Scientist: How does an antibody grip a surface where greasy side chains sit beside acidic ones that prefer to stay in water? That is the problem at this site on a VapC family toxin, from a type II toxin-antitoxin system of Actinomycetota.

The target is: MLVIDASATTALCLAEDGFDLVSDTLVAPMLLRSEVLSALQGMQWRREIDPRLADIGVDRLLAAPVRLVRRLEVWRRARDVAQSLGWAKTYDAEYVALAQLHAVPLLTIDDRMRRRVESLIQVRTPSDLPR

The starting antibody Fv is: VH: DVQLQESGPSLVKPSQTLSLTCSVTGDSFTFNSRSWIRKFPGNRLEYMGYVLFSGWIIYNPSLKSRISITRDTSKNQYYLDLNSVTTEDTATYYCANRKLEYWGQGTLVTVSA VL: DIVLTQSPATLSVTPGNSVSLSCRASQSVGKKLHWYQQKSHESPRLLIKFADQLQSGIPSRFSGSGSGTDFTLSINSVETEDFGMYFCQQSKGLVLTFGGGTKLEIK

The two are predicted to dock like this:
């Protein structure tokens, strides 16, 4: 089981193989869908992807095999995490909180996220995943 | 039509870094990923690794300490660097999409003193 | 790693005859097994995807079968343009692997 963040999820939505690249059970906060949808829209707006690829990405997001967790404990812990790391916002801290609550690693491709949270949780990158 | 083309030096000295470029032309809607594969003398194929447009990267563990796959999204170019080469790295190098449906024509790189 | 073993290593055939090439995986790959042809001085060409699905533009004399660990590529009535190397490749693992190849040559 892995917590997956918006960076990794966006990448998989745009991958030729989709979520077949990951065999683990994936979990995330409810926030995930809003963040990935916004990321796809931003990429299209900046012309990093065309509208057709963006539509495919959205379809894959809506069908993604990610279990969305809706628990008030995540929000309370997320605030504690943000305070301990000196963060003004709690959005990224929700992923850290969920990883702590389930005692599982966070999957990310965002190097800044990795560096900021690796003192609190186990972090996995694509190359760290089982073959 | 999607076209993939490898470019770089055909001769590299031992201990140097082998550096190759994969350029993509044609239909950009279909594939935002690049795999690197090499074929040794004797017809053995080895999958080297893969990069997604968005930064998802997978390396073959046998090469993990020496390989780097990077991209320049503004040029639609993908790069392979293989450090500390030996004569055993002599091979024809190919780029392809993740599903290996579209292959470049290949470039022979010889590693010799 | 998932090891693919191809047999025979070399297969000599008179044009017009039919042949079968074998690929065995060290563990189950389901239907995630693909077949490639590589002629001299050319890049590999995808023939069969997902064990038995003929790739667009490939002649119908090529066919594939199998699942799990045992797979076969069949060529009915081999033509002179079919001589070359044949590779199987699995896509179940994150790191793709290839078989050692079968050389199809004129008898």
């Amino acid at each position: 089981m892995l917590v997956i963040d918006a960076s990794a999820t966006t990448a998989l939505c745009l991958a030729e193989d989709g979520f077949d690249l990951v065999s683990d059970t994936l979990v995330a906060p409810m926030l995930l869908r809003s963040e990935v949808l916004s990321a796809l829209q931003g990429m299209q707006w900046r012309r990093e992807i065309d509208p057709r690829l963006a539509d495919i990405g959205v379809d894959r997001l809506l069908a993604a095999p990610v279990r969305l967790v809706r628990r008030l404990e995540v929000w309370r812990r997320a605030r504690d995490v943000a305070q301990s790391l000196g963060w003004a916002k709690t959005y990224d801290a929700e992923y850290v909180a969920l990883a702590q609550l389930h005692a599982v690693p966070l999957l990310t491709i965002d190097d800044r996220m990795r560096r900021r949270v690796e003192s609190l949780i186990q972090v996995r990158t694509p190359s760290d995943l089982p073959r | 039509d999607v076209q993939l083309q490898e470019s770089g030096p055909s001769l590299v000295k031992p201990s140097q870094t082998l550096s190759l470029t994969c350029s993509v032309t044609g239909d950009s809607f279909t594939f935002n990923s690049r795999s690197w594969i090499r074929k040794f003398p004797g017809n053995r194929l080895e999958y080297m690794g893969y990069v997604l447009f968005s930064g998802w990267i997978i390396y073959n563990p046998s090469l993990k300490s020496r390989i780097s796959i990077t991209r320049d999204t503004s040029k639609n170019q993908y790069y392979l660097d293989l450090n500390s080469v030996t004569t055993e790295d002599t091979a024809t190098y190919y780029c392809a999409n993740r599903k290996l449906e579209y292959w470049g024509q290949g470039t022979l790189v010889t590693v010799s003193a | 790693d998932i090891v693919l073993t191809q047999s025979p290593a070399t297969l000599s055939v008179t044009p017009g005859n039919s042949v079968s090439l074998s690929c065995r995986a060290s563990q189950s790959v389901g239907k995630k097994l693909h077949w490639y042809q590589q002629k001299s001085h050319e890049s590999p060409r995808l023939l069969i995807k997902f064990a038995d699905q003929l790739q667009s533009g490939i002649p119908s004399r090529f066919s594939g079968s199998g699942s799990g660990t045992d797979f076969t590529l069949s060529i009915n009535s081999v033509e002179t343009e079919d001589f070359g190397m044949y590779f199987c490749q699995q896509s179940k693992g994150l790191v793709l692997t290839f078989g050692g190849g079968t050389k199809l040559e004129i008898k």

Colleague: Every structure and binding effect here comes from computation rather than measurement. Numbering is sequential along each chain, not by an antibody scheme. At the start, the heavy CDR-H2 loop lies against target residues including A11, L21 and P126, while CDR-H3 faces target E16 and D17.

Scientist: True or false: in the first round, heavy F53->N/R98->H boosts affinity.

Colleague: False; predicted affinity goes down, so the starting design stays. Heavy F53 rests against target M43, E48 and I49, while heavy R98 makes a backbone hydrogen bond to target E16 and a salt bridge with D17. The variant cannot be placed reliably, and either swap could be responsible.

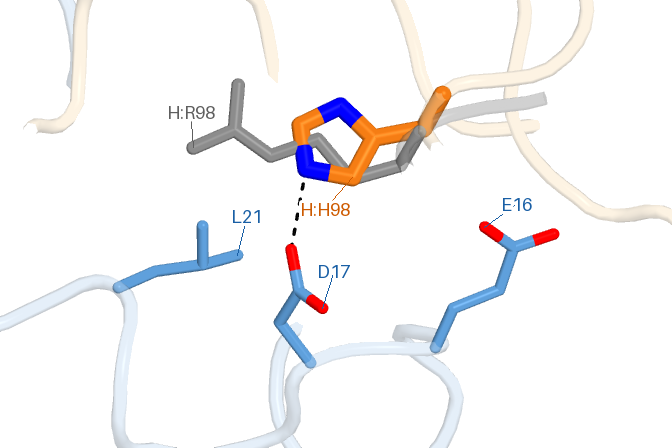
Heavy R98->H is shown with target E16, D17 and L21, with the old side chain gray, the new one orange and target residues blue. Only one of the repeated predictions is pictured each time, with dashes for its possible hydrogen bonds; only those that persist from model to model count as bonds in the text.

Scientist: Does the heavy I58->V/light K32->R variant hold the target more tightly?

Colleague: Seemingly yes, by prediction, and it becomes the best design so far. The smaller valine keeps isoleucine's contact with target P126, and neither residue at light 32 steadily touches the target. Elsewhere, heavy K99 gains a salt bridge with target D17 and heavy R98 meets target L21, while some CDR-H2 packing is lost. The benefit may be indirect, and neither swap can claim it alone.

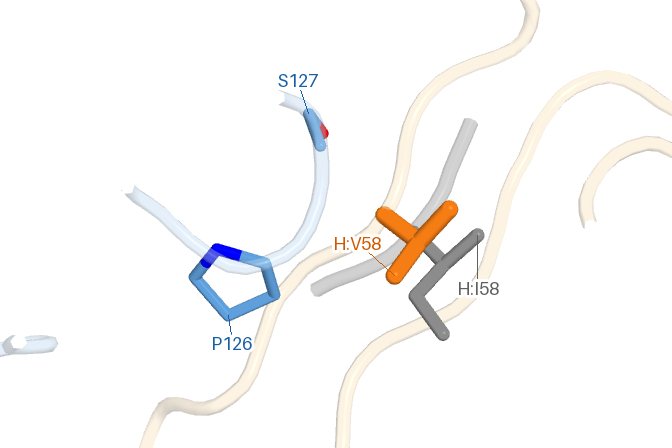
Heavy I58->V is shown beside target P126 and S127.

Scientist: Would heavy T30->N/R98->E bind any differently from the best design so far?

Colleague: Yes, far more weakly in the prediction, so it is dropped. Heavy T30 only grazes target E16, but heavy R98 pairs with target D17 and leans on L21. No dependable pose emerges. Glutamate near target E16 and D17 plausibly brings repulsion, though its effect is not isolated.

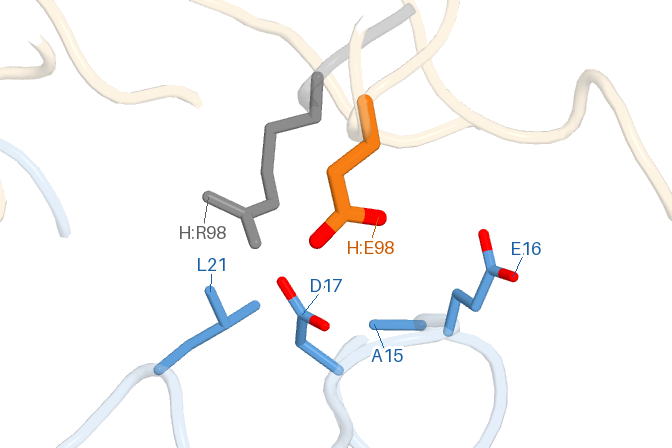
Heavy R98->E is shown with target A15, E16, D17 and L21.

Scientist: Does heavy F29->I make the association less stable?

Colleague: Yes, the modelled association is less stable, so phenylalanine stays. Its ring lies against target D50, whereas isoleucine just brushes target R52 and L53. The shorter, branched side chain may cover this surface poorly, even though heavy F53 gains contact with target L14 and M43.

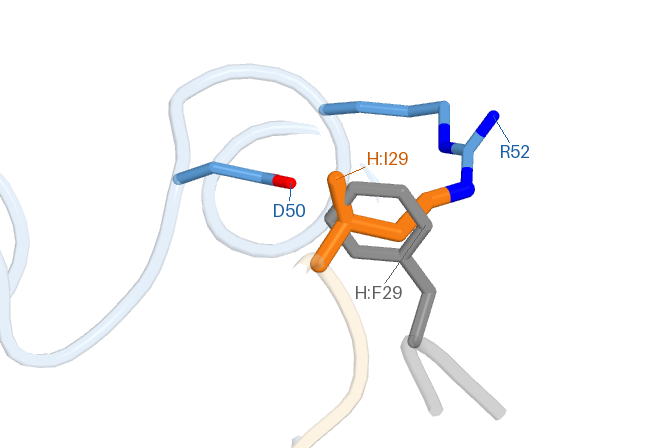
Heavy F29->I is shown near target D50 and R52.

Scientist: Would one anticipate weaker binding from heavy F53->V/R98->L?

Colleague: No, comparable binding is predicted, and the pair is not adopted. Heavy 53 trades target I49 for L14. Leucine at heavy 98 keeps the contact with target L21 but loses the bridge to D17, while heavy D27 gains one with target R52. Apparently the arginine's charge is dispensable in this combination.

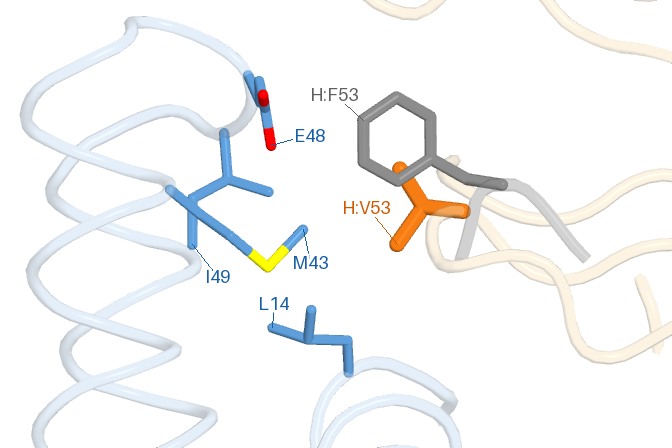
Heavy F53->V is shown among target L14, M43, E48 and I49.

Scientist: True or false: heavy Y50->S/light K92->R raises affinity.

Colleague: False; computed affinity falls sharply, and both swaps are discarded. Heavy Y50 makes only glancing contact with target L21, as light K92 does with target R131. The variant has no trustworthy placement. Losing the ring might remove support for the binding loops, but those faint contacts do not explain the drop.

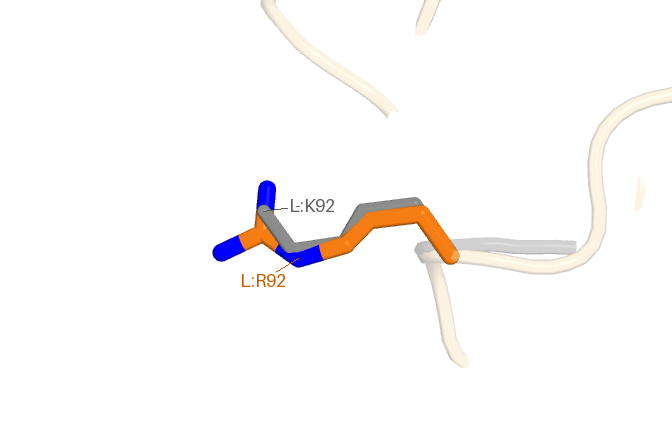
Light K92->R is shown with the variant laid onto the earlier design's pose and no target residue close enough to draw.

Scientist: Does heavy V58->G/light G93->S hold on more tightly?

Colleague: Seemingly not; its predicted grip loosens, and it is set aside. Glycine gives up valine's packing against target P126, and light 93 loses a faint touch on target R131. The backbone hydrogen bonds from heavy I57 and Y59 to target S127 also go. Glycine may make that strand too flexible, although the serine could contribute.

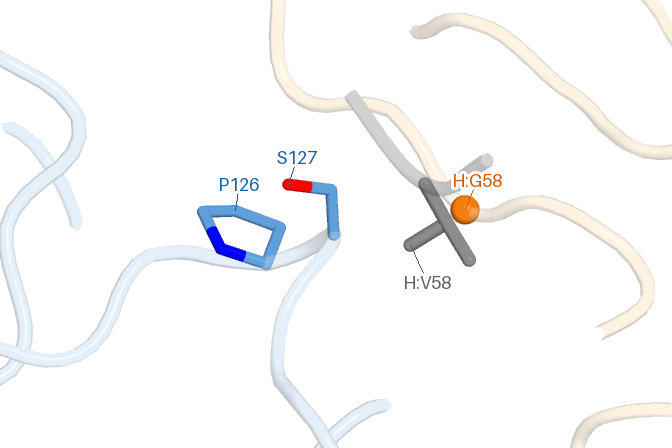
Heavy V58->G is shown beside target P126 and S127.

Scientist: Would heavy Y50->H alone change the binding?

Colleague: Yes, binding is predicted to be much weaker, so tyrosine stays. It only skims target L21, yet with histidine the complex cannot be modelled with confidence. I infer that this position needs a large, mostly nonpolar ring, perhaps to support neighbouring binder residues.

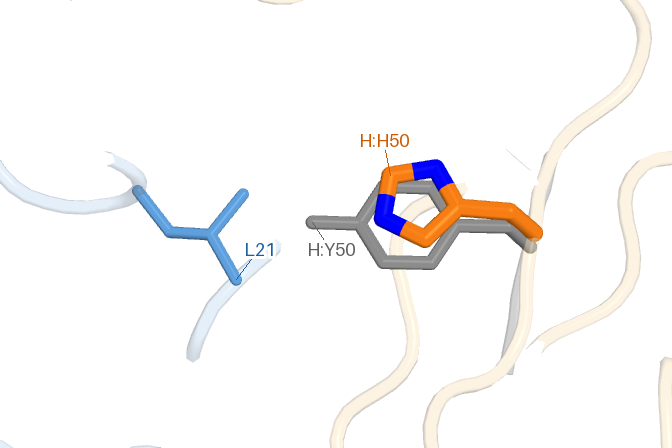
Heavy Y50->H is shown with target L21.

Scientist: Does heavy F53->L/R98->D destabilize the association?

Colleague: Yes, severely in the prediction, and it is not kept. Beforehand, heavy F53 touches target I49, and heavy R98 engages target D17 and L21; afterwards the pose is uncertain. Both variants with an acid at heavy 98 fare very badly, which suggests repulsion from the target's acidic loop, though each carries a second swap.

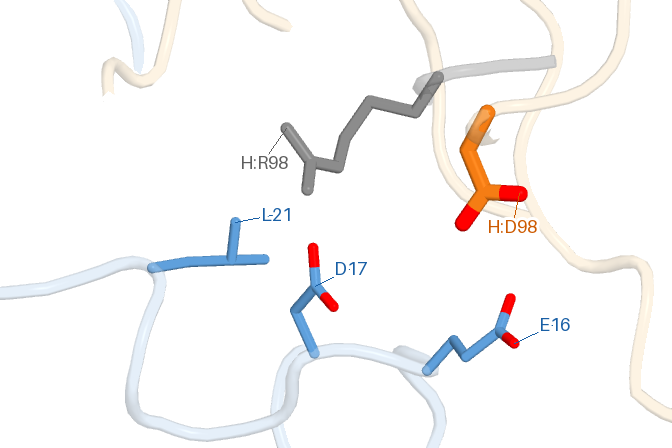
Heavy R98->D is shown with target E16, D17 and L21.

Scientist: Would one expect heavy G55->N to bind less well?

Colleague: No; better binding is expected, and this becomes the best design so far. Asparagine, like glycine, hardly reaches target I109, so direct contact does not explain it. Elsewhere, heavy N97 gains a hydrogen bond to target E16, and heavy R98 and K99 settle against target D17, while heavy S54 loses packing with target A11. The loops may sit a little differently.

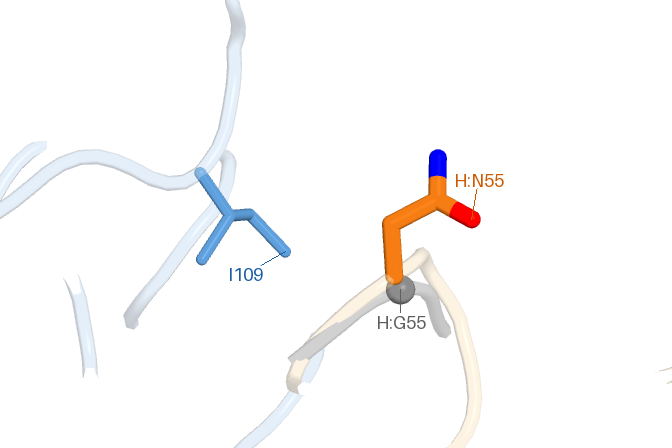
Heavy G55->N is shown near target I109.

Scientist: True or false: heavy I57->P improves affinity.

Colleague: False; modelled affinity drops, and isoleucine stays. Its backbone hydrogen-bonds to target S127, whereas proline merely brushes target P126, S127 and R131. The binder shifts, and heavy V58 comes off target P126. Proline lacks a backbone NH and restricts the chain's shape, either of which could spoil this pairing.

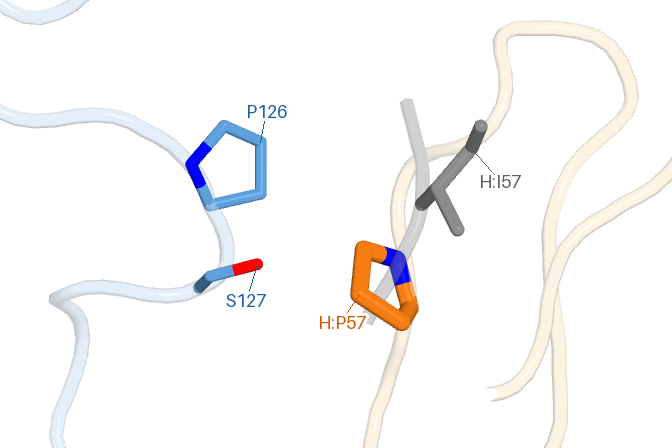
Heavy I57->P is shown beside target P126 and S127.

Scientist: Does heavy F53->N by itself tighten the hold?

Colleague: Seemingly not; the computed hold slackens, so the swap is rejected. Phenylalanine nestles against target L14 and I49, while asparagine scarcely reaches target A11 and I109. A small polar amide is probably a poor partner for that greasy patch.

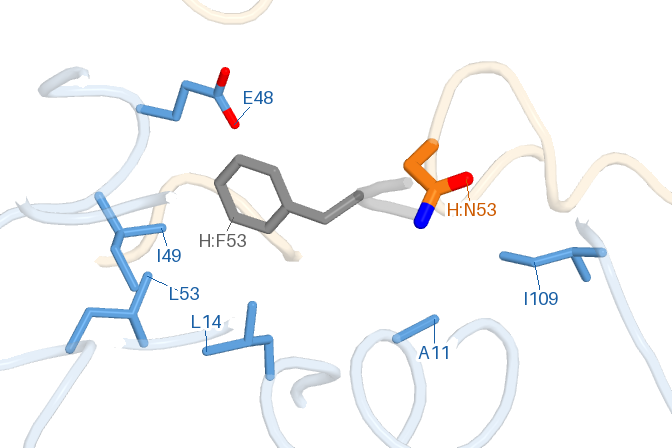
Heavy F53->N is shown among target A11, L14, E48, I49, L53 and I109.

Scientist: Would light Q53->T make any difference to binding?

Colleague: Yes, predicted binding weakens, and glutamine remains. Neither side chain has a lasting contact with the target. Heavy N97 loses its hydrogen bond to target E16, and heavy R98 and K99 lose packing against target D17, but the contacts do not reveal how this swap causes that.

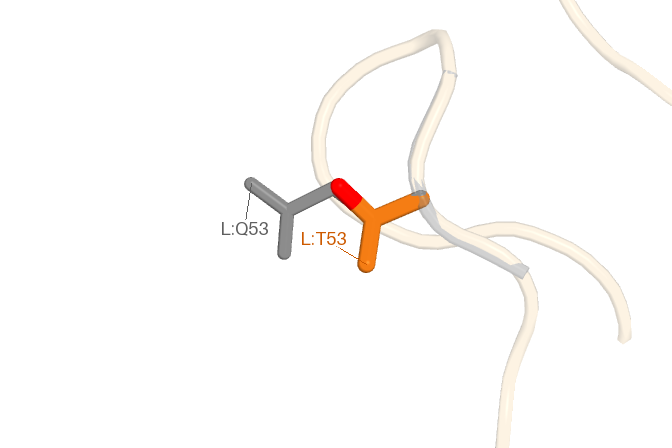
Light Q53->T is shown with the old binder laid onto the new pose and no target residue close enough to draw.

Scientist: Does heavy N32->K/K99->R make the complex less stable?

Colleague: Yes, far less stable by prediction, so neither swap carries forward. Heavy N32 hydrogen-bonds to the backbone of target L14 and E16 and touches A15. Lysine instead forms a salt bridge with target E16. At heavy 99, packing against target E16 and D17 gives way to a salt bridge with D17, and heavy N97 loses its bond to target E16. Charge pairing seemingly cannot replace the closely fitted hydrogen bonds, though the two swaps are not separated.

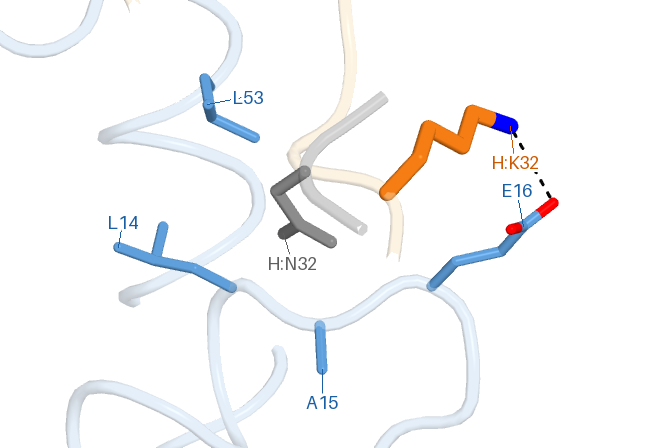
Heavy N32->K is shown with target L14, A15, E16 and L53.

Scientist: Would one anticipate poorer binding from heavy N32->K/I57->P?

Colleague: Yes, much weaker binding is predicted, and the pair is dropped. The pose shifts, lysine finds no steady partner, and proline only grazes target P126 and S127. The original hydrogen bonds from both positions disappear. Proline alone costs less, which suggests that replacing heavy N32 adds harm of its own.

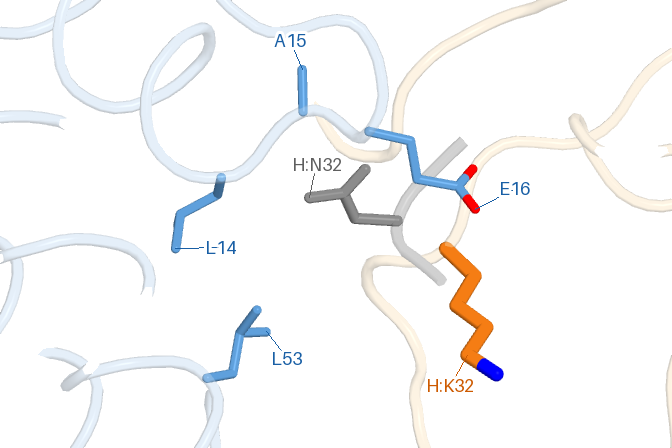
Heavy N32->K in this variant is shown near target L14, A15, E16 and L53.

Scientist: True or false: heavy Y50->F/L52->T increases affinity.

Colleague: True, predicted affinity rises, making this the best design so far. Phenylalanine keeps the ring without the hydroxyl and presses on target L21, which tyrosine only skims. Threonine gives up leucine's packing against target A15 and L21, just brushing A15, while heavy F31 gains target A15, L53 and I56. The smaller residue may let nearby rings settle in, but the swaps share the credit. Some contacts fade in this comparison, including hydrogen bonds from heavy N97 to target E16 and heavy I57 to target S127.

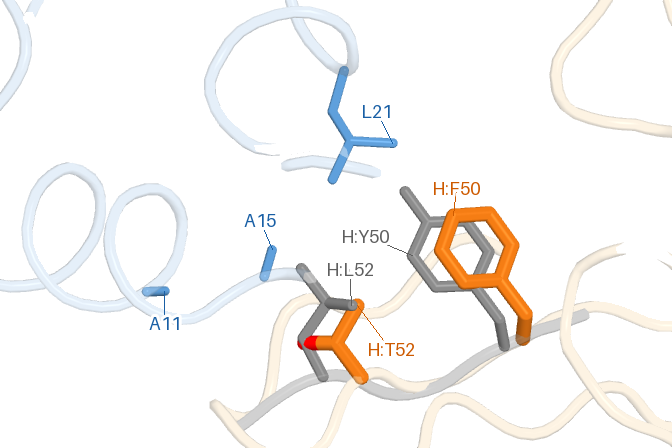
Heavy Y50->F/L52->T is shown with target A11, A15 and L21.

Scientist: Does heavy W56->L/light S91->T grip more tightly?

Colleague: Seemingly not; its modelled grip loosens greatly, and it is discarded. Heavy W56 fits among target A8, A11, L12, L21, V22 and P126, and leucine no longer reaches A8 or V22. Light 91 has no steady target contact either way. An underfilled hydrophobic pocket is the likely cause, though the light swap could also matter.

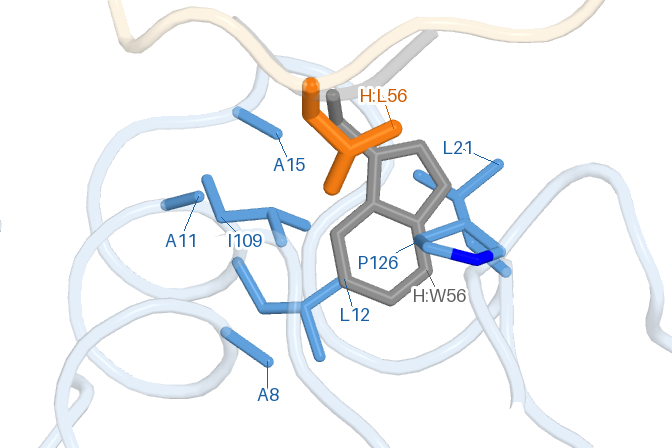
Heavy W56->L is shown among target A8, A11, L12, A15, L21, I109 and P126.

Scientist: Which design comes out best overall?

Colleague: The one carrying heavy Y50->F/L52->T/G55->N/I58->V and light K32->R. It is predicted to bind far better than the start, with a confidently modelled interface.

Its sequence is: VH: DVQLQESGPSLVKPSQTLSLTCSVTGDSFTFNSRSWIRKFPGNRLEYMGFVTFSNWIVYNPSLKSRISITRDTSKNQYYLDLNSVTTEDTATYYCANRKLEYWGQGTLVTVSA VL: DIVLTQSPATLSVTPGNSVSLSCRASQSVGKRLHWYQQKSHESPRLLIKFADQLQSGIPSRFSGSGSGTDFTLSINSVETEDFGMYFCQQSKGLVLTFGGGTKLEIK

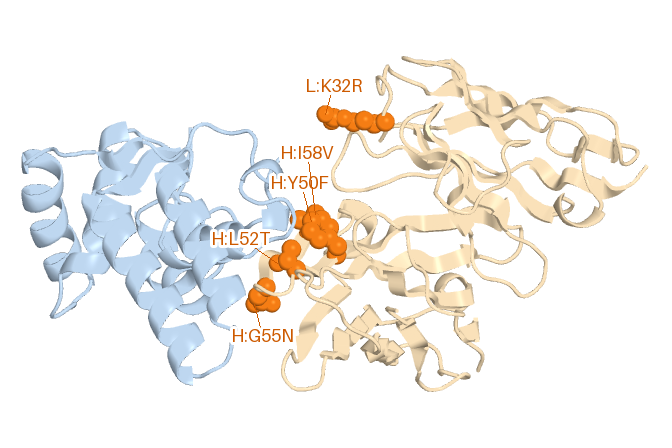
The whole final complex is shown with the target pale blue, the binder pale orange and side chains that differ from the start as orange spheres.

Scientist: So what does this target want from a binder?

Colleague: The predictions favor aromatic packing, mostly from the heavy chain. Heavy W56 fills the pocket around target L12 and V22, and heavy F50 joins light L94 on target L21. Heavy F29 covers target R52 and I56, and heavy F31 spans target L14, A15, L53 and I56. Heavy 53 suits a hydrophobic side chain near target I49 and L53.

They also favor well-placed polar contacts: asparagine at heavy 32, and a heavy 57 to 59 strand that hydrogen-bonds to target S127 while heavy V58 rests on target P126. The final model does show the heavy I57 bond, so its earlier loss is uncertain. Salt bridges join heavy K64 to target D128 and heavy R98 to target D17, although leucine at heavy 98 is tolerated in one pairing.

On single swaps, the predictions argue against isoleucine at heavy 29, histidine at heavy 50, asparagine at heavy 53, proline at heavy 57 and threonine at light 53. Less certainly, from paired swaps, they favor avoiding acids at heavy 98, lysine at heavy 32, serine at heavy 50, glycine at heavy 58 and a smaller side chain at heavy 56.